# Side-chain changes at the interface of a minibinder and a phage protein

The starting design was a helical, 64-residue minibinder directed against a phage protein from *Staphylococcus pseudintermedius*.

Target sequence: MAKVILKIDGKNKTFVKDKLNLGAIKAQAEFEKQLQTGFGALGELQNLYRKHRTILTKIEKVENKLAESDSEEEIESLYSQLDDLEETDEYKAFLKKSEELSNQVEDEQYEDDFDMHDAFADLLVKVFDHQFTVDQVFDGLEIENTLADTYAKIFAGNDAGKPKRKATTTKRQTKS

Starting binder sequence: SAYVDAAVKFFLAVDRGEPDLERVAREVLAEFEREVGSPDSPEYKFLAGFLSFQMVLALRARAQ

Computed backbone of the complex, before any changes:
């Protein structure tokens, strides 16, 4: 379920899409792809992170142990482990690629904040079956904090937004 | 770089299952601001927009 409130002719009007059809799901996926492209090289950092997740996770674990340790012997051992991890070819490859992406981000960051708002308005018009226009979105949609928060609030009721009850599996096993 | 440091710290927090991703985003943005300057800067706004949507996508994935 998706729900949006627009101020139209001075009144708040609520629009509901009870069940997202394939067309709406596709429009959502296309919007999220446009966001990734609009962020350019910064959007590529997720792929870089995934490629190097193992070494980055190992480094984080050592850093977390350092933050909690009060033993000089343990601290020296943890710094030695950190040095060893940072000298690996895996980490050096990450650093090299991250430098390339950082330079690209600085070159690209100014290209189009405007297109994101247009893309979002177009998404809403598509999802809600053209019950309102792009202009009505721009005139009547209140952004409470960020565009991302507003997006999450509008789509919070769909199947993708519903929490799973995996954390309550132990309750299911108790037969009181 | 500051961008990479912020993004990696956020992605690691997502992988750890941190319950308060909004707090994590605020922390990495505060660190980024110290290196870049003003929250009015285009650099800060660009990163804040990116992290905001990454948080939404991460929370949606956790809800499945």
């Amino acid at each position: 379920m998706a729900k949006v409130i627009l101020k139209i002719d001075g009144k708040n009007k609520t629009f509901v899409k009870d069940k997202l059809n394939l067309g709406a799901i596709k429009a959502q996926a296309e919007f999220e792809k446009q966001l990734q492209t609009g962020f350019g090289a910064l959007g590529e950092l997720q792929n870089l992170y995934r490629k190097h997740r193992t070494i980055l996770t190992k480094i984080e674990k050592v850093e977390n142990k350092l933050a909690e340790s009060d033993s000089e012997e343990e601290i020296e051992s943890l710094y030695s482990q950190l040095d060893d991890l940072e000298e690996t070819d895996e980490y050096k490859a990450f650093l090299k690629k991250s430098e390339e992406l950082s330079n690209q981000v600085e070159d690209e960051q100014y290209e189009d904040d405007f297109d994101m708002h247009d893309a979002f308005a177009d998404l809403l018009v598509k999802v809600f079956d053209h019950q309102f226009t792009v202009d009505q979105v721009f005139d009547g949609l209140e952004i409470e904090n960020t565009l991302a928060d507003t997006y999450a609030k509008i789509f919070a009721g769909n199947d993708a937004g519903k929490p799973k009850r995996k954390a309550t599996t132990t309750k299911r096993q108790t037969k009181s | 770089s500051a961008y990479v440091d912020a993004a990696v710290k956020f992605f690691l927090a997502v992988d750890r299952g941190e319950p308060d991703l909004e707090r994590v985003a605020r922390e990495v943005l505060a660190e980024f601001e110290r290196e870049v300057g003003s929250p009015d800067s285009p650099e800060y706004k660009f990163l804040a927009g990116f992290l905001s949507f990454q948080m939404v996508l991460a929370l949606r994935a956790r809800a499945q």

All structures and binding outcomes described here were computational predictions, and none was measured.

Two binder helices formed most of the interface. On helix 1, V4, V8, F11 and L12 lay along a target surface that included L45, Y49, L56 and F94, while D15 and R16 formed salt bridges with target R53 and E60. On helix 3, F46 and F50 covered target F39 and L42, and F53 occupied a hydrophobic pocket lined by target F31, L35, M116, L147, A148 and Y151. Each candidate was built from and compared with the baseline, the best design up to that point.

## 1. A63→Y

A63→Y, at the end of helix 3, reduced predicted binding. Alanine had only grazed target A160 and K162, and the larger tyrosine found no stable partner. Binder Y3 also lost its hydrogen bond to target Q109.

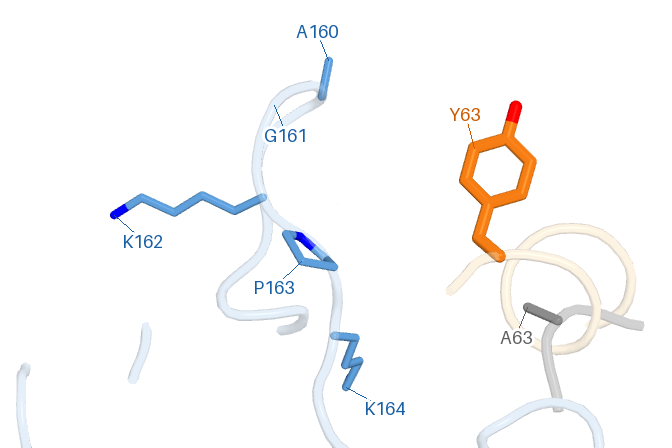
A63→Y near target A160 and K162, with the old side chain gray, the new one orange and target residues blue. Throughout, dashed lines are the polar contacts of just the one model drawn; the text follows the consensus of the predictions, so the two can differ.

## 2. A7→M and F53→Y

Predicted affinity decreased with A7→M and F53→Y. Methionine packed against target L45, which alanine had scarcely reached. Tyrosine left most of the pocket and hydrogen-bonded to the backbone of target E32. Its hydroxyl may have suited the nonpolar pocket poorly, although neither change was tested alone.

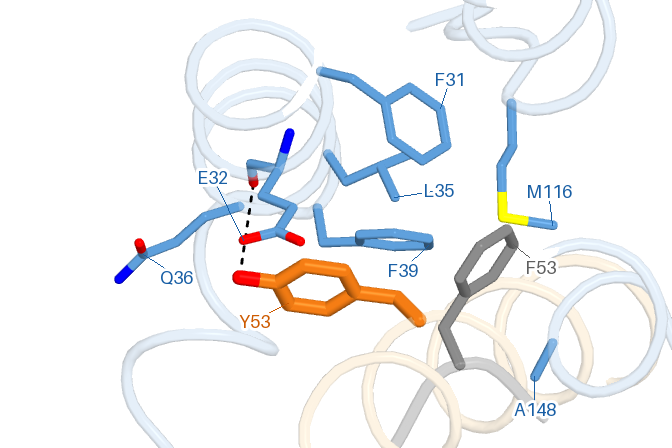
F53→Y among target F31, E32, L35, Q36 and F39.

## 3. F46→H

F46→H improved predicted binding and entered the baseline. Histidine kept the contacts with target F39 and L42, exchanged V105 and Q109 for Y110, and hydrogen-bonded to the F39 backbone. A smaller, polar ring may have fitted this site better, even though binder F53 lost contact with target F31 and L147.

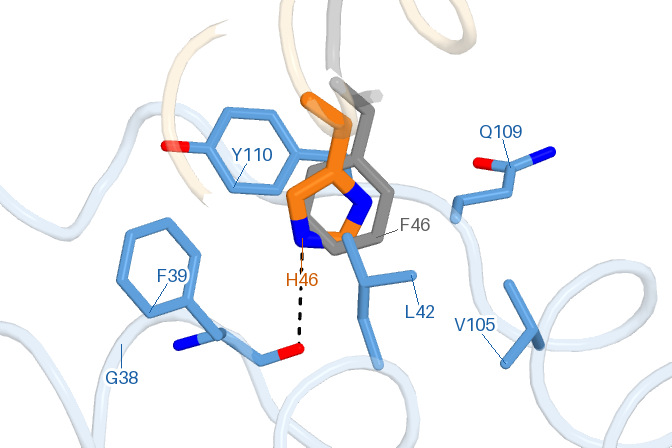
F46→H beside target F39, L42 and Y110.

## 4. F53→V

With F53→V, predicted binding was reduced. Valine retained target L35 and F39 but not E32 or Q36. The binder shifted, and its H46 lost the hydrogen bond to target F39, suggesting that valine was too short to stand in for the ring.

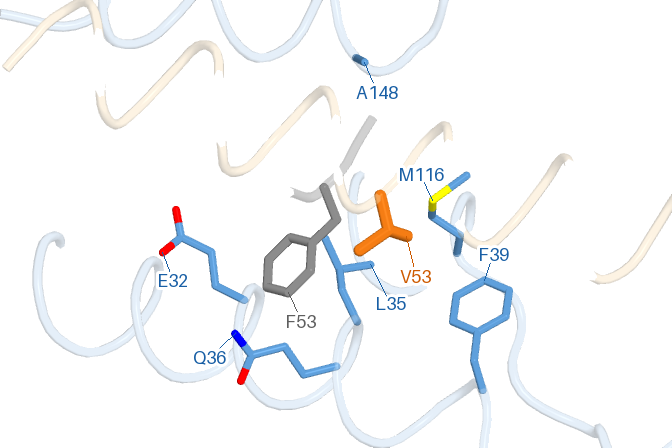
F53→V with target E32, L35, Q36 and F39.

## 5. L12→G and S52→V

Combining L12→G with S52→V greatly reduced predicted binding. Glycine gave up nearly all of leucine's packing against target Y49, L56 and E60, while position 52 on helix 3 moved from target A148 and D149 to M116 and L147. Lost packing and a more flexible helix 1 were plausible causes, but the valine may have contributed.

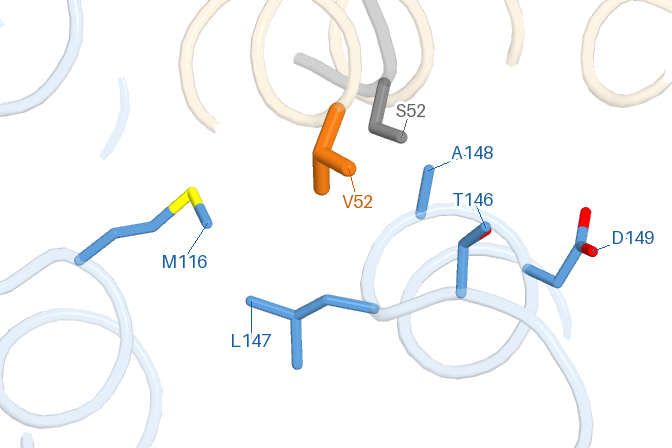
S52→V near target M116, L147, A148 and D149.

## 6. L12→R

Predicted affinity decreased with L12→R. Arginine formed salt bridges with target E60 and E63 and replaced packing on target L56 with a hydrogen bond to its backbone. Losses elsewhere may have outweighed these gains: binder V8 left target L56, F11 left target L45, and H46 lost its hydrogen bond.

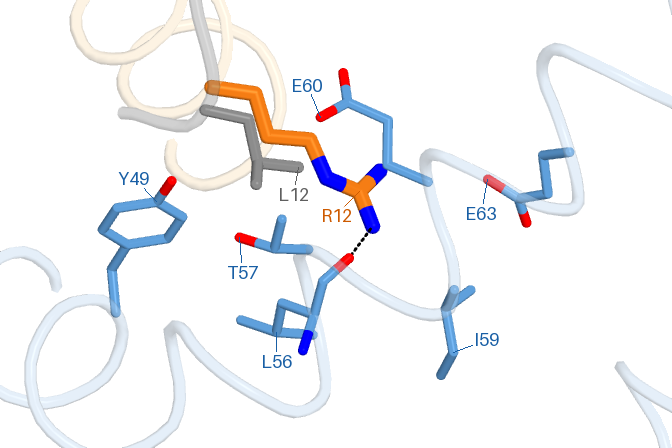
L12→R beside target Y49, L56, E60 and E63.

## 7. G49→N and L57→F

Together, G49→N and L57→F increased predicted affinity, and both were carried forward. These helix 3 positions had made only marginal contact. Asparagine now packed against target F39 and hydrogen-bonded to target Y110, while phenylalanine rested on target E32. Binder F53 also regained target L147, A148 and Y151. Either larger side chain could have helped by closing a gap.

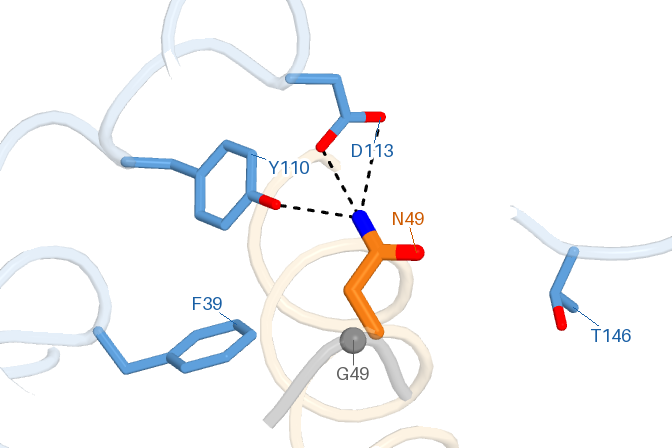
G49→N among target F39, Y110, D113 and T146.

## 8. F11→E

The helix 1 change F11→E reduced predicted binding. Glutamate still touched target Q46 and Y49 and added a hydrogen bond to Q46, but binder A7 lost target L45. The new bond probably did not repay the loss of a broad aromatic surface.

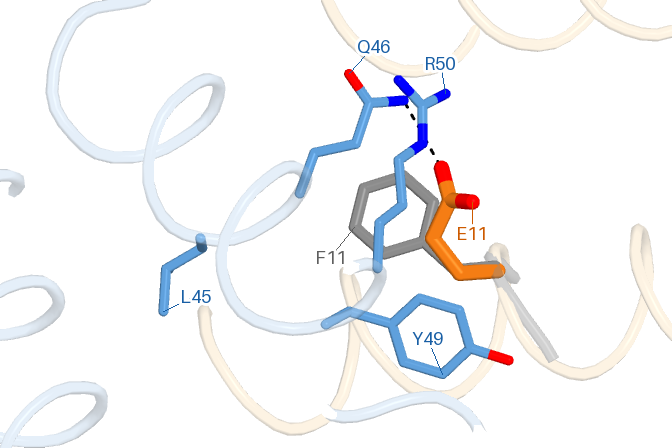
F11→E beside target L45, Q46 and Y49.

## 9. F11→E and H46→L

Pairing F11→E with H46→L also decreased predicted affinity. Glutamate behaved as before, and leucine kept target F39 and L42 while trading Y110 for Q109. Because F11→E was unfavorable alone, this candidate revealed little about leucine.

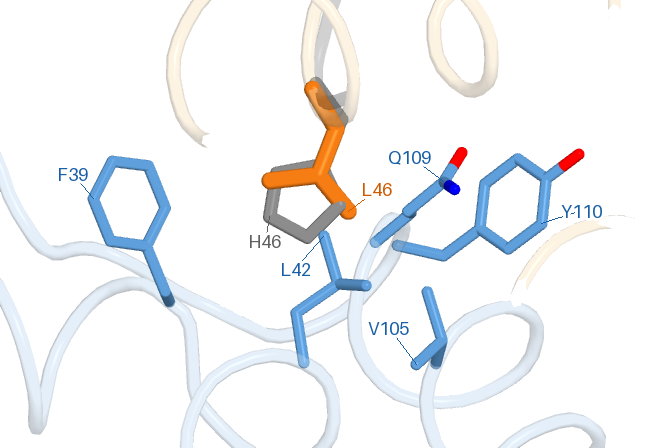
H46→L with target F39, L42, Q109 and Y110.

## 10. H46→L and F53→W

Predicted binding was essentially unchanged by H46→L with F53→W, so the baseline stood. Leucine matched histidine's contacts with target F39, L42 and Y110, and tryptophan met the same pocket residues as phenylalanine, which was consistent with a neutral exchange.

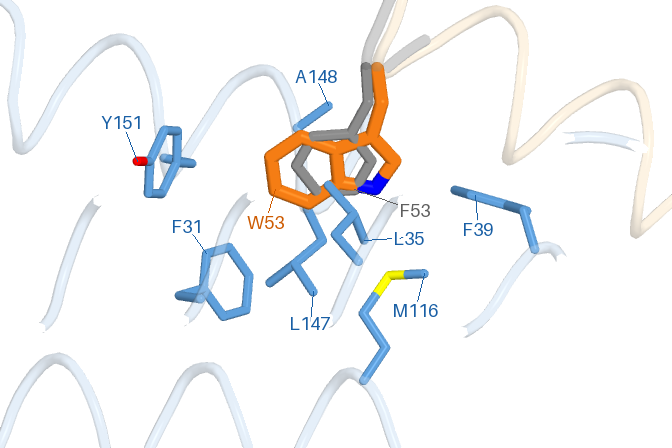
F53→W among target F31, L35, M116 and Y151.

## 11. V4→Q and V56→W

V4→Q with V56→W sharply reduced predicted binding. V4 had packed against target L45, F94 and S98, and V56 against target A148 and A152. The candidate could not be placed reliably on the target, so no new contacts could explain the result. Added polarity at 4 and excess bulk at 56 were both possible causes.

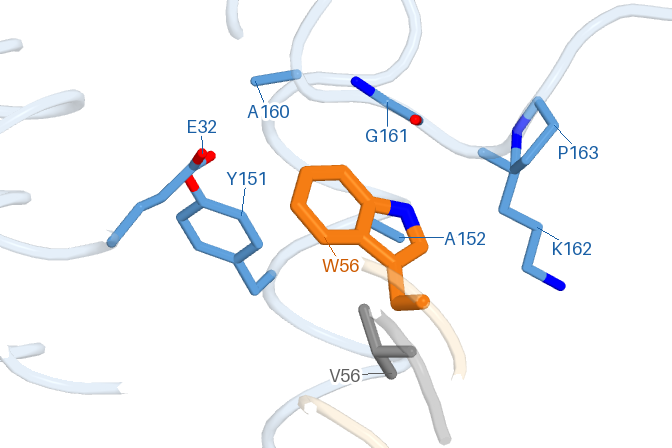
V56→W near target E32, Y151 and A152.

## 12. F53→W

Alone, F53→W left predicted binding about the same and was not retained. Tryptophan again reproduced phenylalanine's contacts, so the pocket appeared to accept a larger aromatic ring without rewarding it. By comparison, H46→L had probably been close to neutral in candidate 10.

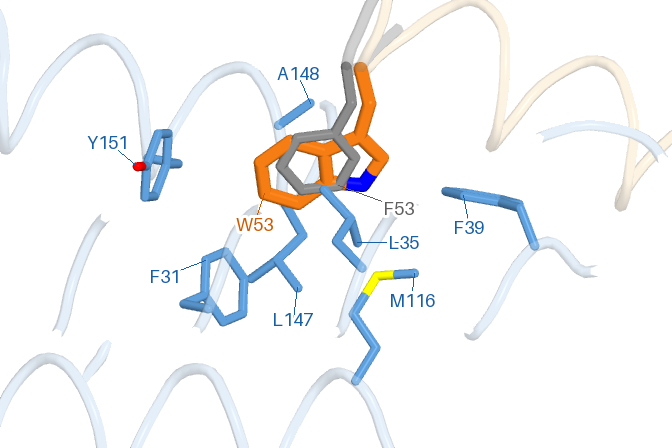
F53→W with target F31, F39, L147, A148 and Y151.

## 13. A7→V and L12→R

Predicted affinity increased with A7→V and L12→R, and both joined the baseline. Valine kept alanine's contact with target L45. Arginine, like leucine, packed against target Y49 and E60, and it hydrogen-bonded to the target L56 backbone. Binder Y3 and F50 gained packing, and the F11 backbone bonded to target Y49. Since L12→R had been unfavorable earlier, the difference probably lay in V7 or the intervening changes at 49 and 57.

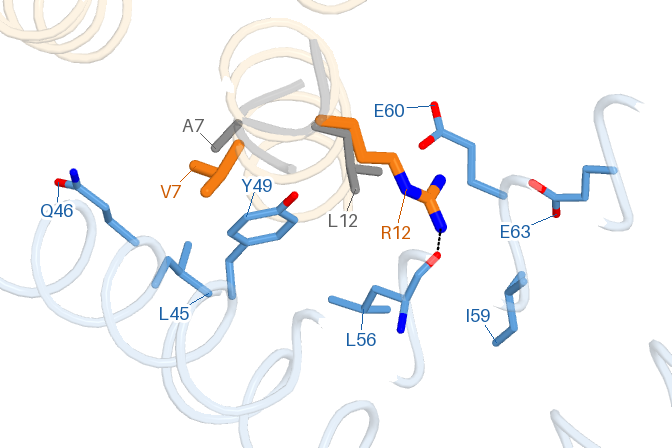
L12→R and A7→V along target L45, Y49, L56 and E60.

## 14. H46→V and F53→L

A large decrease in predicted affinity followed H46→V with F53→L. Valine lost target F39 and L42, keeping only Y110, and leucine no longer reached target F31, L147 or Y151. Shrinking both side chains probably left the center of the interface underfilled, despite new contacts farther along helix 3.

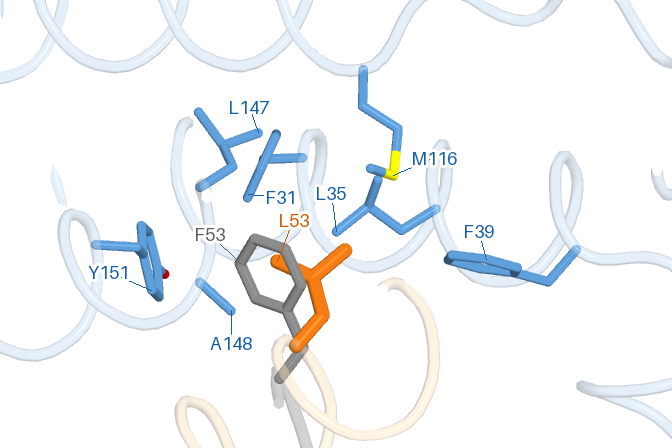
F53→L among target F31, L35, L147 and Y151.

## 15. H46→L and F50→I

The candidate carrying H46→L and F50→I showed greatly reduced predicted binding. Leucine lost target L42 and Y110, isoleucine lost target Q46, and binder Y3 and L47 both left target L42. The earlier tolerance of H46→L pointed toward F50→I, or toward the removal of two neighboring rings at once.

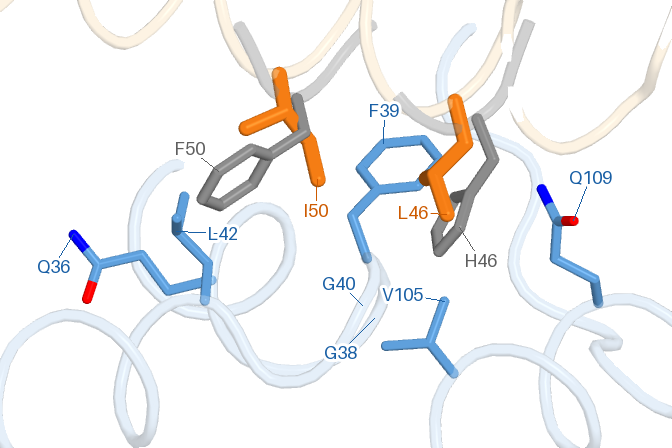
H46→L and F50→I beside target F39, G40 and L42.

## 16. F11→E and E43→P

F11→E with E43→P left predicted binding effectively unchanged, and neither was kept. Glutamate again hydrogen-bonded to target Q46 and this time formed a salt bridge with target R50. Proline, early in helix 3, lost E43's hydrogen bond and packing with target Y110. The salt bridge may have offset the losses, although the proline's own effect was unresolved.

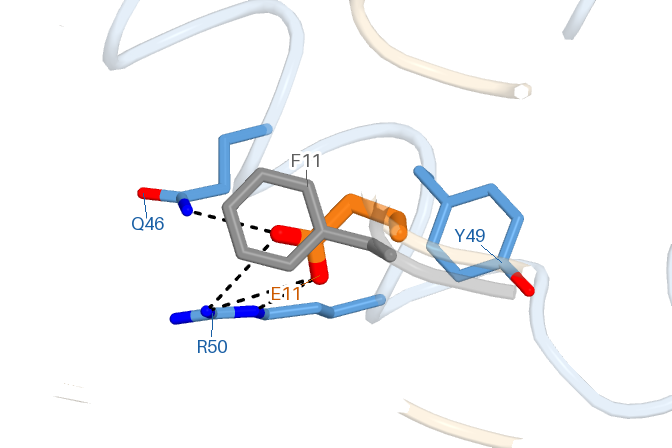
F11→E with target Q46, Y49 and R50.

## 17. V8→P and F53→Y

Predicted binding was reduced by V8→P with F53→Y. Proline kept valine's contact with target Y49 but may have distorted helix 1, where F11 and R12 lost hydrogen bonds to the target. Tyrosine lost target M116, L147 and Y151, as it had in candidate 2. Either change could have been responsible.

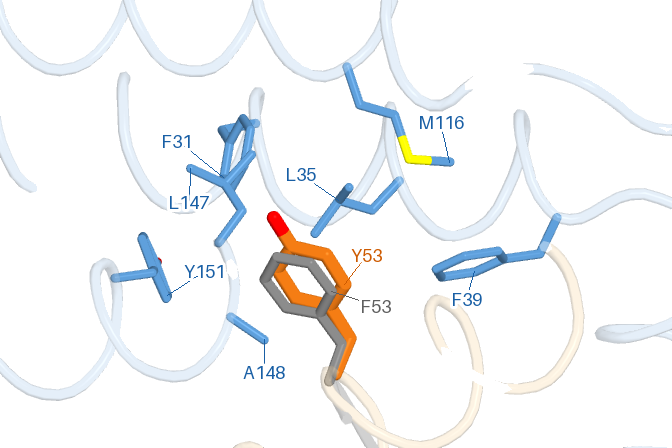
F53→Y among target F31, L35, M116, L147 and Y151.

## The final design and the target's preferences

Candidate 13 was the best overall. It carried A7→V, L12→R, F46→H, G49→N and L57→F, had a confidently modelled interface, and showed much improved predicted binding over the start.

Final binder sequence: SAYVDAVVKFFRAVDRGEPDLERVAREVLAEFEREVGSPDSPEYKHLANFLSFQMVFALRARAQ

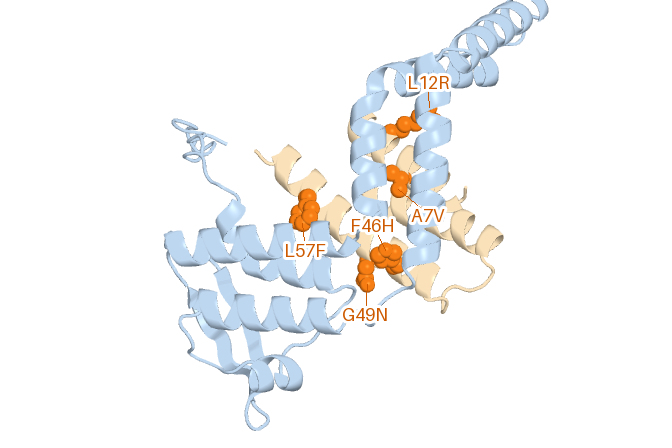
The final complex, with the target pale blue, the binder pale orange and side chains that differ from the start as orange spheres.

The predictions favored a core of rings on binder helix 3: phenylalanine or tryptophan at 53 in the hydrophobic pocket, and histidine at 46 with phenylalanine at 50 over target F39 and L42. Leucine was tolerated at 46 in one pairing. Around this core, they favored a hydrogen-bonding asparagine at 49 together with phenylalanine at 57.

On helix 1, they favored compact nonpolar residues at 4 and 7, an aromatic ring at 11, and a side chain at 12 long enough to cover target Y49 and E60, with arginine favored only in the later background containing V7. Binder D15, R16 and R60 complemented target R53, E60 and E32, but were never varied.

The predictions disfavored valine at 53, tyrosine at 63, and glutamate at 11 without a charged partner. Paired changes also argued, less directly, against leucine or tyrosine at 53, β-branched residues at 46 and 50, glycine or proline within helix 1, and glutamine at 4 combined with tryptophan at 56. Overall, added polar contacts tended to improve predicted binding only when accompanied by new packing.